# Mutating a minibinder against a RusA family endodeoxyribonuclease

The target is a RusA family crossover junction endodeoxyribonuclease from Enterobacterales.

Target sequence: MADNLLEIIVFGRPATVNRKGPKSLKAIWQSKVFNSASAEYTGMQVKYKTTFKIFYFPHNNSYSDVDNGLKFTIDALAPVVMENDRQITRIIAERFVKEPGKSLVVPLSLAPSIAKILEIRENNSPAEYMTLIKLEKYKCNGGKLW

Starting binder sequence: SDHPVTLVTKRVRADGREVPLAVIYDRVREEATVTVLPRELAPLLTLDELLAQFPPGFRLASSEPEGDAERYHFVRQ

Backbone model:
Amino acid sequence: MADNLLEIIVFGRPATVNRKGPKSLKAIWQSKVFNSASAEYTGMQVKYKTTFKIFYFPHNNSYSDVDNGLKFTIDALAPVVMENDRQITRIIAERFVKEPGKSLVVPLSLAPSIAKILEIRENNSPAEYMTLIKLEKYKCNGGKLW
Amino acid sequence: SDHPVTLVTKRVRADGREVPLAVIYDRVREEATVTVLPRELAPLLTLDELLAQFPPGFRLASSEPEGDAERYHFVRQ
Repeated sequence: MADNLLEIIVFGRPATVNRKGPKSLKAIWQSKVFNSASAEYTGMQVKYKTTFKIFYFPHNNSYSDVDNGLKFTIDALAPVVMENDRQITRIIAERFVKEPGKSLVVPLSLAPSIAKILEIRENNSPAEYMTLIKLEKYKCNGGKLW
Repeated sequence: SDHPVTLVTKRVRADGREVPLAVIYDRVREEATVTVLPRELAPLLTLDELLAQFPPGFRLASSEPEGDAERYHFVRQ
């Protein structure tokens, strides 16, 4: 499938629009996103519609709403891959707070990447916040309006 | 289509060692994958121990190294 544009894992707590904190945290987060995306994507900016997928793996129960990490992340990532962030037509965001021994239900295409994230979590001390970002070509749902 | 699958990670005790596993169970295709990382720990697990990680009725179809891991692929009998 030639629809995948980018798939990256970024460490550290995402900067969020509703959180007070030093401005350096936003800059640090955005630099990590930009650097990871630039290392992974070396092609020309695409002009077609895209789907943005973001999956959060917090290391503890201190996490923001699923939509609050979108703006600063997209601002840093979109210029690497696309001409204009208005090309983002669909956003899928999900948080995975792992409970010991519990299974996750994940998309087949992301299962290996998520398994790697969970293994990194088990082996790292201290545990770190991880975020999986995937950007794809937008696929219309066969002409359906909703 | 990118249909959903179940994913669980765990550690299984074998031969006095903790062996990390990732189990992917695809109910739609009736397939399972077990990944052992690091690959060096894979010989500590028997086939029966691998089969115990998901519902019965599967057979081992293949195994191969994948980077630093060993991947086992199972299909419905």

All structures and binding effects here are model predictions, and experiments might show something different.

## Step 1: L7V, R11Q and D26P

With L7V, R11Q and D26P, the binder is predicted to bind much worse than the starting design, which remains the reference. Binder Leu7 pairs its backbone with target Leu104 and rests its side chain on Ile114 and Ala115, which the shorter valine may struggle to reach. Binder Arg11 and Asp26 only graze the target, but proline at 26 could distort the second strand. The variant has no reliable pose to test either idea.

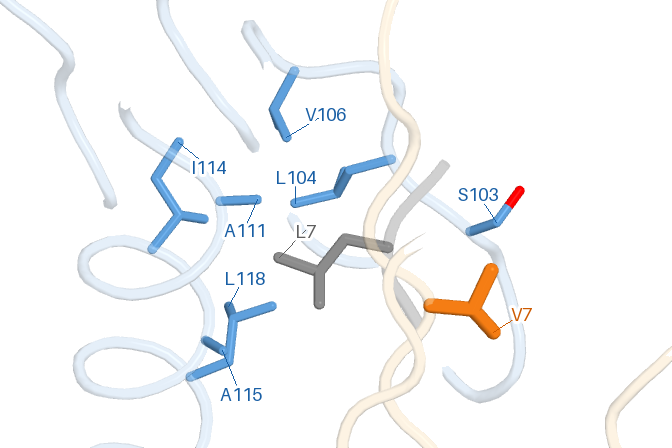
L7V overlaid on the reference pose near target Leu104, Ile114 and Ala115, with the old side chain gray, the new one orange and target residues blue. Here and below, any dashes link polar atoms that lie close in one sampled model; the discussion ignores those that don't recur across predictions.

## Step 2: D2W, P4V and R11Q

Combining D2W, P4V and R11Q is predicted to be strongly deleterious. Binder Asp2, in a loop, hydrogen bonds to target Ser109 and to the backbone of Leu108 and Ser109. Tryptophan lacks its compact hydrogen-bond acceptors, a plausible cost. Binder Pro4 and Arg11 have only marginal contacts to lose, although the variant's placement is too uncertain to clear them.

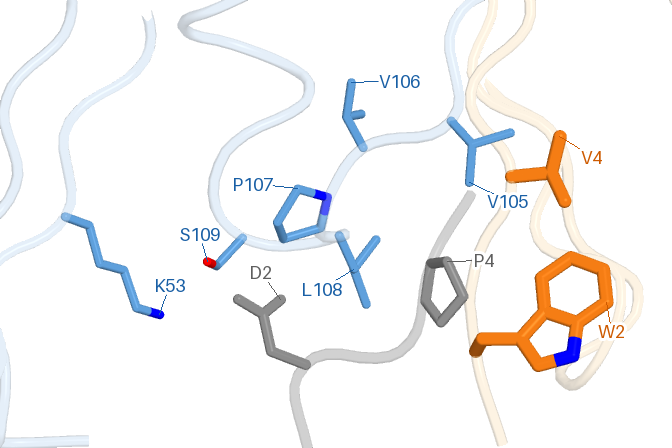
D2W and P4V overlaid on the reference pose beside target Val105 to Ser109.

## Step 3: V8Q, G67D and D68N

Predicted binding is improved by V8Q, G67D and D68N, and this variant becomes the reference. In the binder's first strand, Val8 simply lies against target Ser103. Gln8 keeps that contact, and its longer, polar side chain adds a hydrogen bond to the backbone of target Gly101. Binder loop positions 67 and 68 make no lasting contact before or after, so the new bond is a likely contributor, though it is not tested alone.

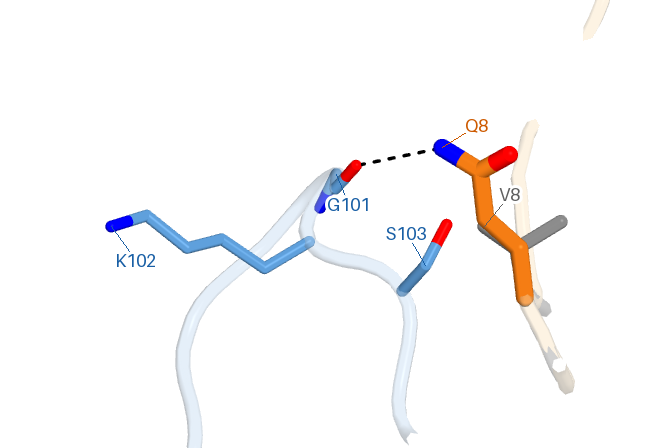
V8Q with target Gly101, Lys102 and Ser103.

## Step 4: T9E, Y25F and P38N

The variant with T9E, Y25F and P38N scores above the reference and replaces it. Like the threonine before it, binder Glu9 contacts target Leu118, but it brings a negative charge close to Glu122. Binder Phe25 stays off the interface, and Asn38 just brushes target Asn123.

Elsewhere, binder Pro20 gains contact with target Glu122, and binder Arg11 nears the like-charged target Lys98. Binder Leu7 trades target Val106 and Ala115 for Ala111, while binder Pro4 leaves target Trp146. The binder may be settling differently, but these mixed changes do not clearly explain the gain.

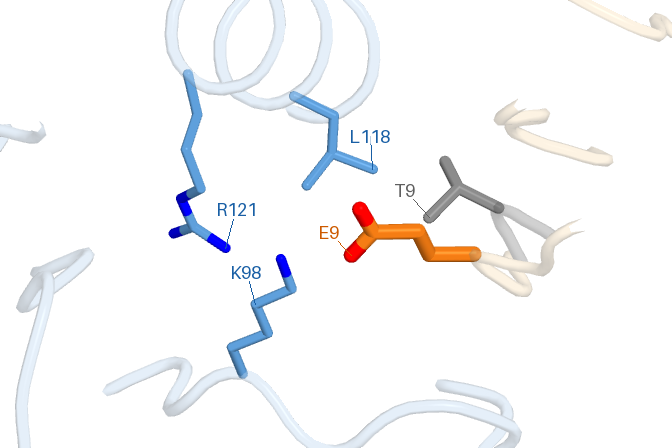
T9E with target Lys98, Leu118 and Arg121.

## Step 5: E18V, S63A and E66L

E18V, S63A and E66L together score far below the reference and yield no dependable pose. Binder Glu18 and Ser63 sit in strands with no stable target contact, and loop residue Glu66 hardly reaches target Glu119. The contacts do not explain the loss; an effect on the binder's own fold is possible.

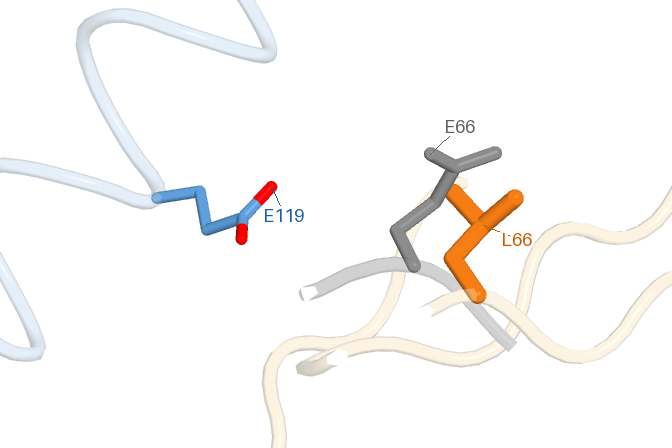
E66L overlaid on the reference pose near target Glu119.

## Step 6: D26N, L37P and D67E

Introducing D26N, L37P and D67E sharply reduces predicted binding. Binder Leu37, in a loop, lies across target Leu118, Glu119 and Glu122, and its backbone hydrogen bonds to Asn123. Proline, compact and lacking a backbone NH, retains only Glu119. In the current reference, binder Asp67 forms a salt bridge with target Lys116, which the longer Glu67 loses. Either loss could matter, whereas binder position 26 grazes target Leu108 both before and after.

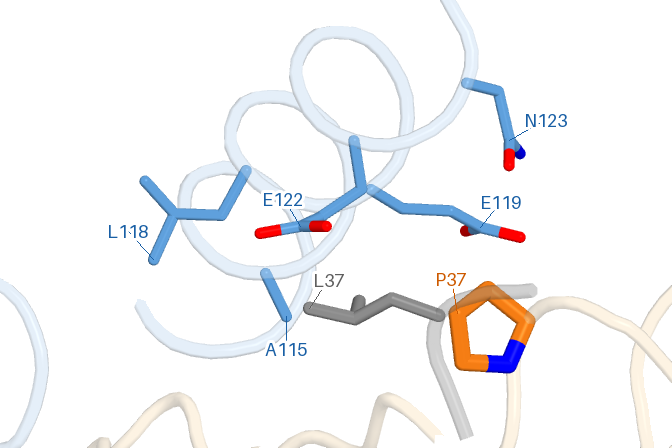
L37P with target Leu118, Glu119, Glu122 and Asn123.

## Step 7: S1D, L7T and I24H

A large drop in predicted binding follows S1D, L7T and I24H. Binder Ser1 is peripheral, but Leu7 covers target Ala111 and Ile114, and Ile24 meets Ala111 from the binder's second strand. Threonine and histidine would bring polar groups to this hydrophobic patch. That is a reasonable suspect, though the variant cannot be placed with confidence.

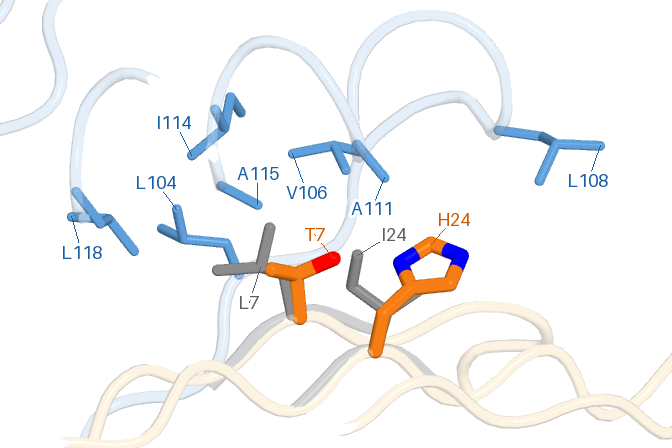
L7T and I24H overlaid on the reference pose near target Ala111 and Ile114.

## Step 8: D2N, P4Y and A69V

The binder carrying D2N, P4Y and A69V is predicted to bind far worse. Tyr4 lies along target Val105, Val106 and Pro107, which proline only skims, and binder Val69 keeps alanine's contact with target Glu119. Binder Asn2, however, loses the hydrogen bonds to target Leu108 and Ser109 and only brushes Lys144. Asparagine is similar in size to aspartate, so the charge may matter, or the nearby tyrosine may displace the loop.

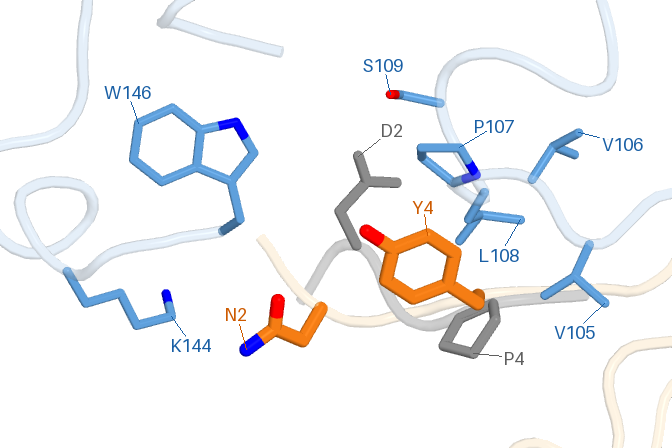
P4Y and D2N with target Val105 to Ser109, Lys144 and Trp146.

## Step 9: D2F, Q8E and P20H

D2F, Q8E and P20H are predicted to be highly deleterious as a set, leaving no trustworthy pose. Phenylalanine cannot supply the side-chain hydrogen bonds of binder Asp2. Glutamate lacks the amide NH with which binder Gln8 probably bonds to the backbone of target Gly101. Histidine replaces binder Pro20, which rests on target Glu122. Any of the three could contribute.

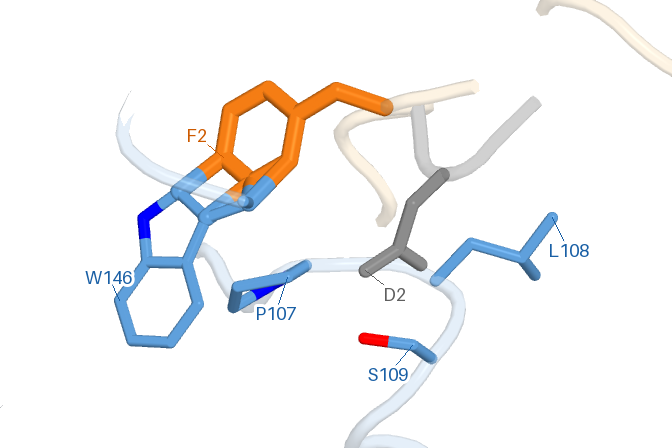
D2F with target Pro107, Leu108, Ser109 and Trp146.

## Step 10: T6M, L7W and L37M

With T6M, L7W and L37M, the design scores well below the reference. Binder Met6 gains contact with target Ser103, and Met37 preserves leucine's contacts. Binder Trp7 keeps the backbone pairing and touches target Leu104, Val106, Ile114 and Leu118, but gives up Ala111. Binder Asp2 also loses target Pro107. The large ring may fit poorly between the target's strand and helix; broader contact does not guarantee better predicted binding.

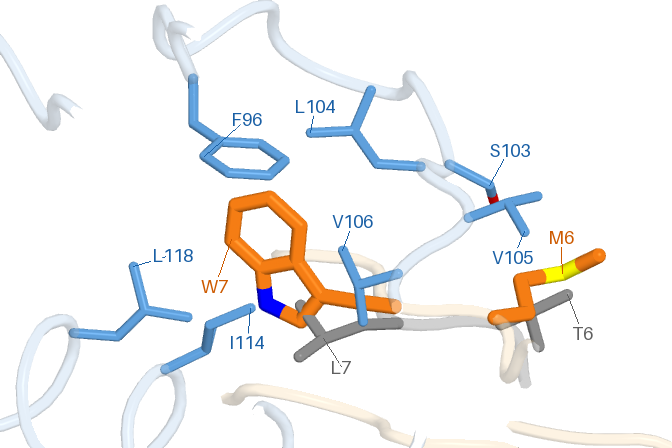
L7W and T6M with target Ser103, Leu104, Val106, Ile114 and Leu118.

## Step 11: L7Q, P20S and N68D

Predicted binding falls steeply with L7Q, P20S and N68D, and no reliable pose emerges. Glutamine at binder position 7 would put a polar amide against target Ala111 and Ile114, while serine offers target Glu122 less surface than proline. In the reference, binder Asn68 touches target Glu119 and Asn123 and makes a backbone hydrogen bond to Glu119. Aspartate there could be repelled by that glutamate.

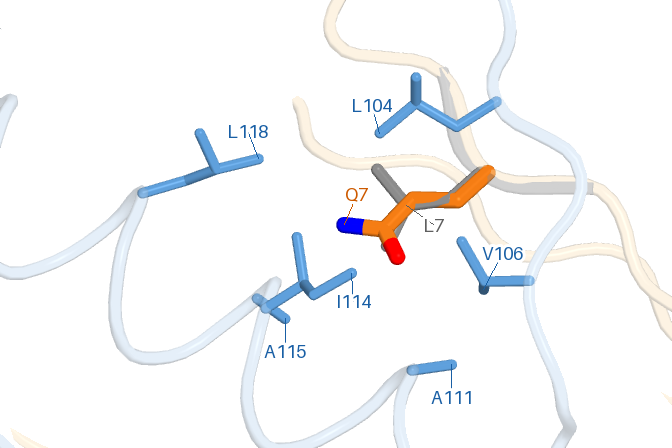
L7Q overlaid on the reference pose near target Leu104, Ala111 and Ile114.

## Step 12: I24Y, N38S and N68L

The mutations I24Y, N38S and N68L greatly reduce predicted binding. Binder Tyr24 extends isoleucine's contact with target Ala111 to Ala115 and hydrogen bonds to the backbone of both. Binder Leu68 retains asparagine's contacts, and Ser38 loses only a faint one.

Meanwhile, binder Leu7 shifts from target Ala111 and Ile114 to Leu118, and binder Glu9 gains a salt bridge with target Arg121. The tyrosine may crowd Leu7 out of its site, at a cost the new polar bonds do not repay.

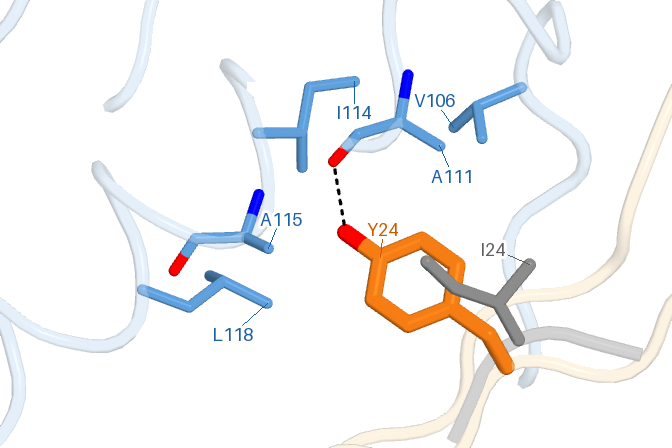
I24Y with target Ala111, Ile114, Ala115 and Leu118.

## Step 13: R11Y, I24F and N38Y

Adding aromatic rings through R11Y, I24F and N38Y is predicted to make binding much worse. Although it sits near target Lys98, binder Arg11 forms a salt bridge with Glu122 in the reference, which tyrosine cannot replace. Phenylalanine at binder position 24 may be too bulky beside target Ala111, and Asn38 has little contact to lose. The variant's pose is uncertain, so these remain inferences.

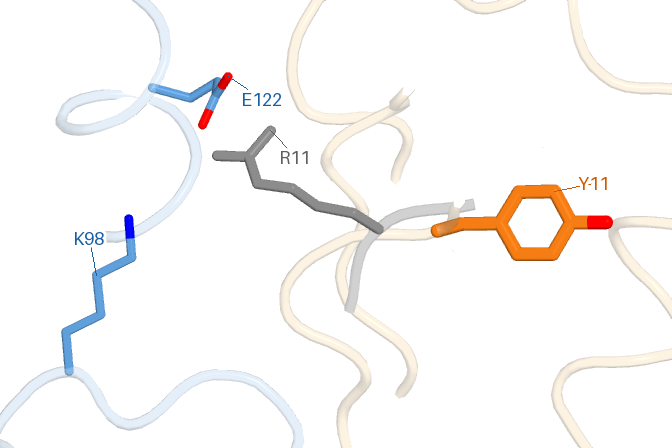
R11Y overlaid on the reference pose near target Lys98 and Glu122.

## Step 14: L7R, E9A and D67E

The combination of L7R, E9A and D67E scores far below the reference, with no convincing placement. Arginine would bring a charge into binder Leu7's hydrophobic site. Alanine at binder position 9 removes a like charge near target Glu122 but offers Leu118 less surface. D67E may again cost the salt bridge with target Lys116.

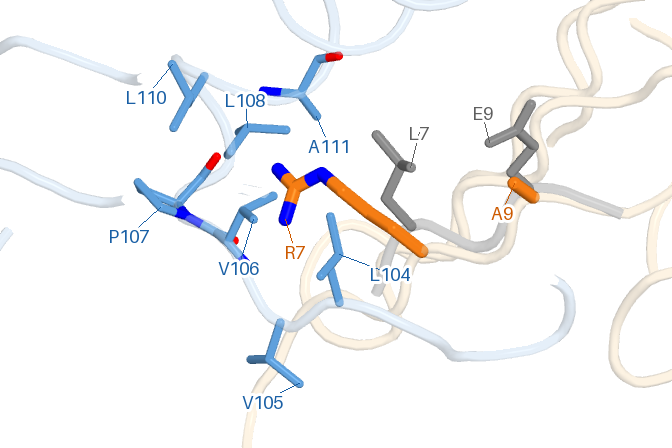
L7R and E9A overlaid on the reference pose, with target Leu104 to Leu108, Leu110 and Ala111.

## Step 15: D2A, L7E and E9L

Predicted binding is heavily reduced by D2A, L7E and E9L, and the binder finds no dependable pose. Alanine removes the hydrogen-bonding side chain of binder Asp2, and glutamate at 7 would press a charge against target Ala111 and Ile114. Leucine at binder position 9 could suit target Leu118, but its own effect cannot be separated here.

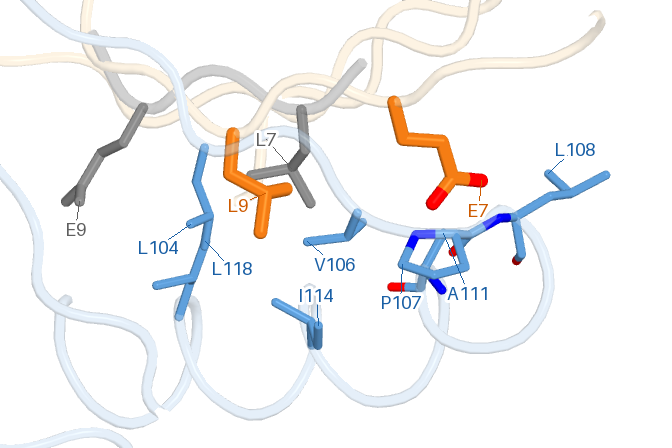
L7E and E9L with target Leu104, Ala111, Ile114 and Leu118.

## Step 16: V5I, P20H and A22E

V5I, P20H and A22E are predicted to be markedly deleterious, and the pose is unreliable. Binder Val5 pairs its backbone with target Val106 and leans on Leu108, where isoleucine is a modest enlargement. In the binder's second strand, histidine alters Pro20's contact with target Glu122, and glutamate replaces Ala22 at the edge of hydrophobic Leu118. A charge there may be costly, but no mutation is isolated.

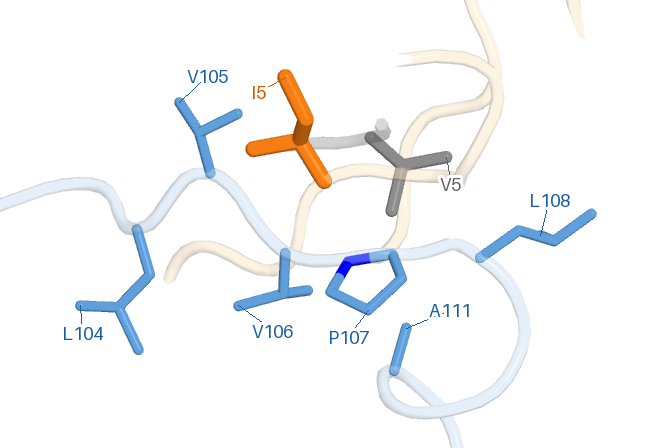
V5I overlaid on the reference pose beside target Val106 and Leu108.

## What the target wants from a binder

The best design is the reference from step 4, carrying V8Q, T9E, Y25F, P38N, G67D and D68N. It is predicted to bind far better than the starting design, with a confidently modelled interface.

Final binder sequence: SDHPVTLQEKRVRADGREVPLAVIFDRVREEATVTVLNRELAPLLTLDELLAQFPPGFRLASSEPEDNAERYHFVRQ

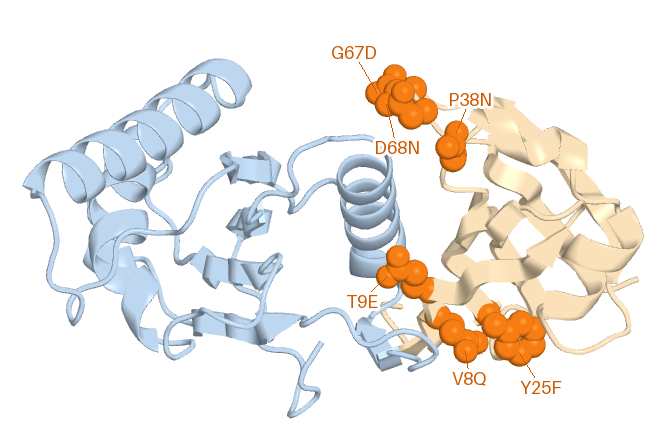
The final complex, with the target pale blue, the binder pale orange and side chains that differ from the start as orange spheres.

The predictions favor a binder whose His3, Val5 and Leu7 pair through their backbones with target Leu108, Val106 and Leu104. Polar side chains secure both ends of this stretch: binder Asp2 bonds to target Leu108 and Ser109, and binder Gln8 to Gly101. Between them, medium-sized aliphatic residues are favored, with binder Val5 on target Leu108, and binder Leu7 and Ile24 on the patch formed by target Ala111 and Ile114.

Farther along the target's helix, the favored design sets binder Glu9 and Leu37 against Leu118, Pro20 against Glu122, and Asn68 and Ala69 against Glu119. Salt bridges join binder Arg11 to target Glu122 and binder Asp67 to target Lys116.

The predictions argue against replacing binder Asp2, putting smaller, polar, charged or bulky residues at 7, or placing aromatic rings at 24. Proline at 37, glutamate at 67 and changes to Pro20 also appear only in designs that score far below the reference. Because every step combines mutations, these preferences are inferred from patterns, and they are best supported at binder positions 2, 7 and 24.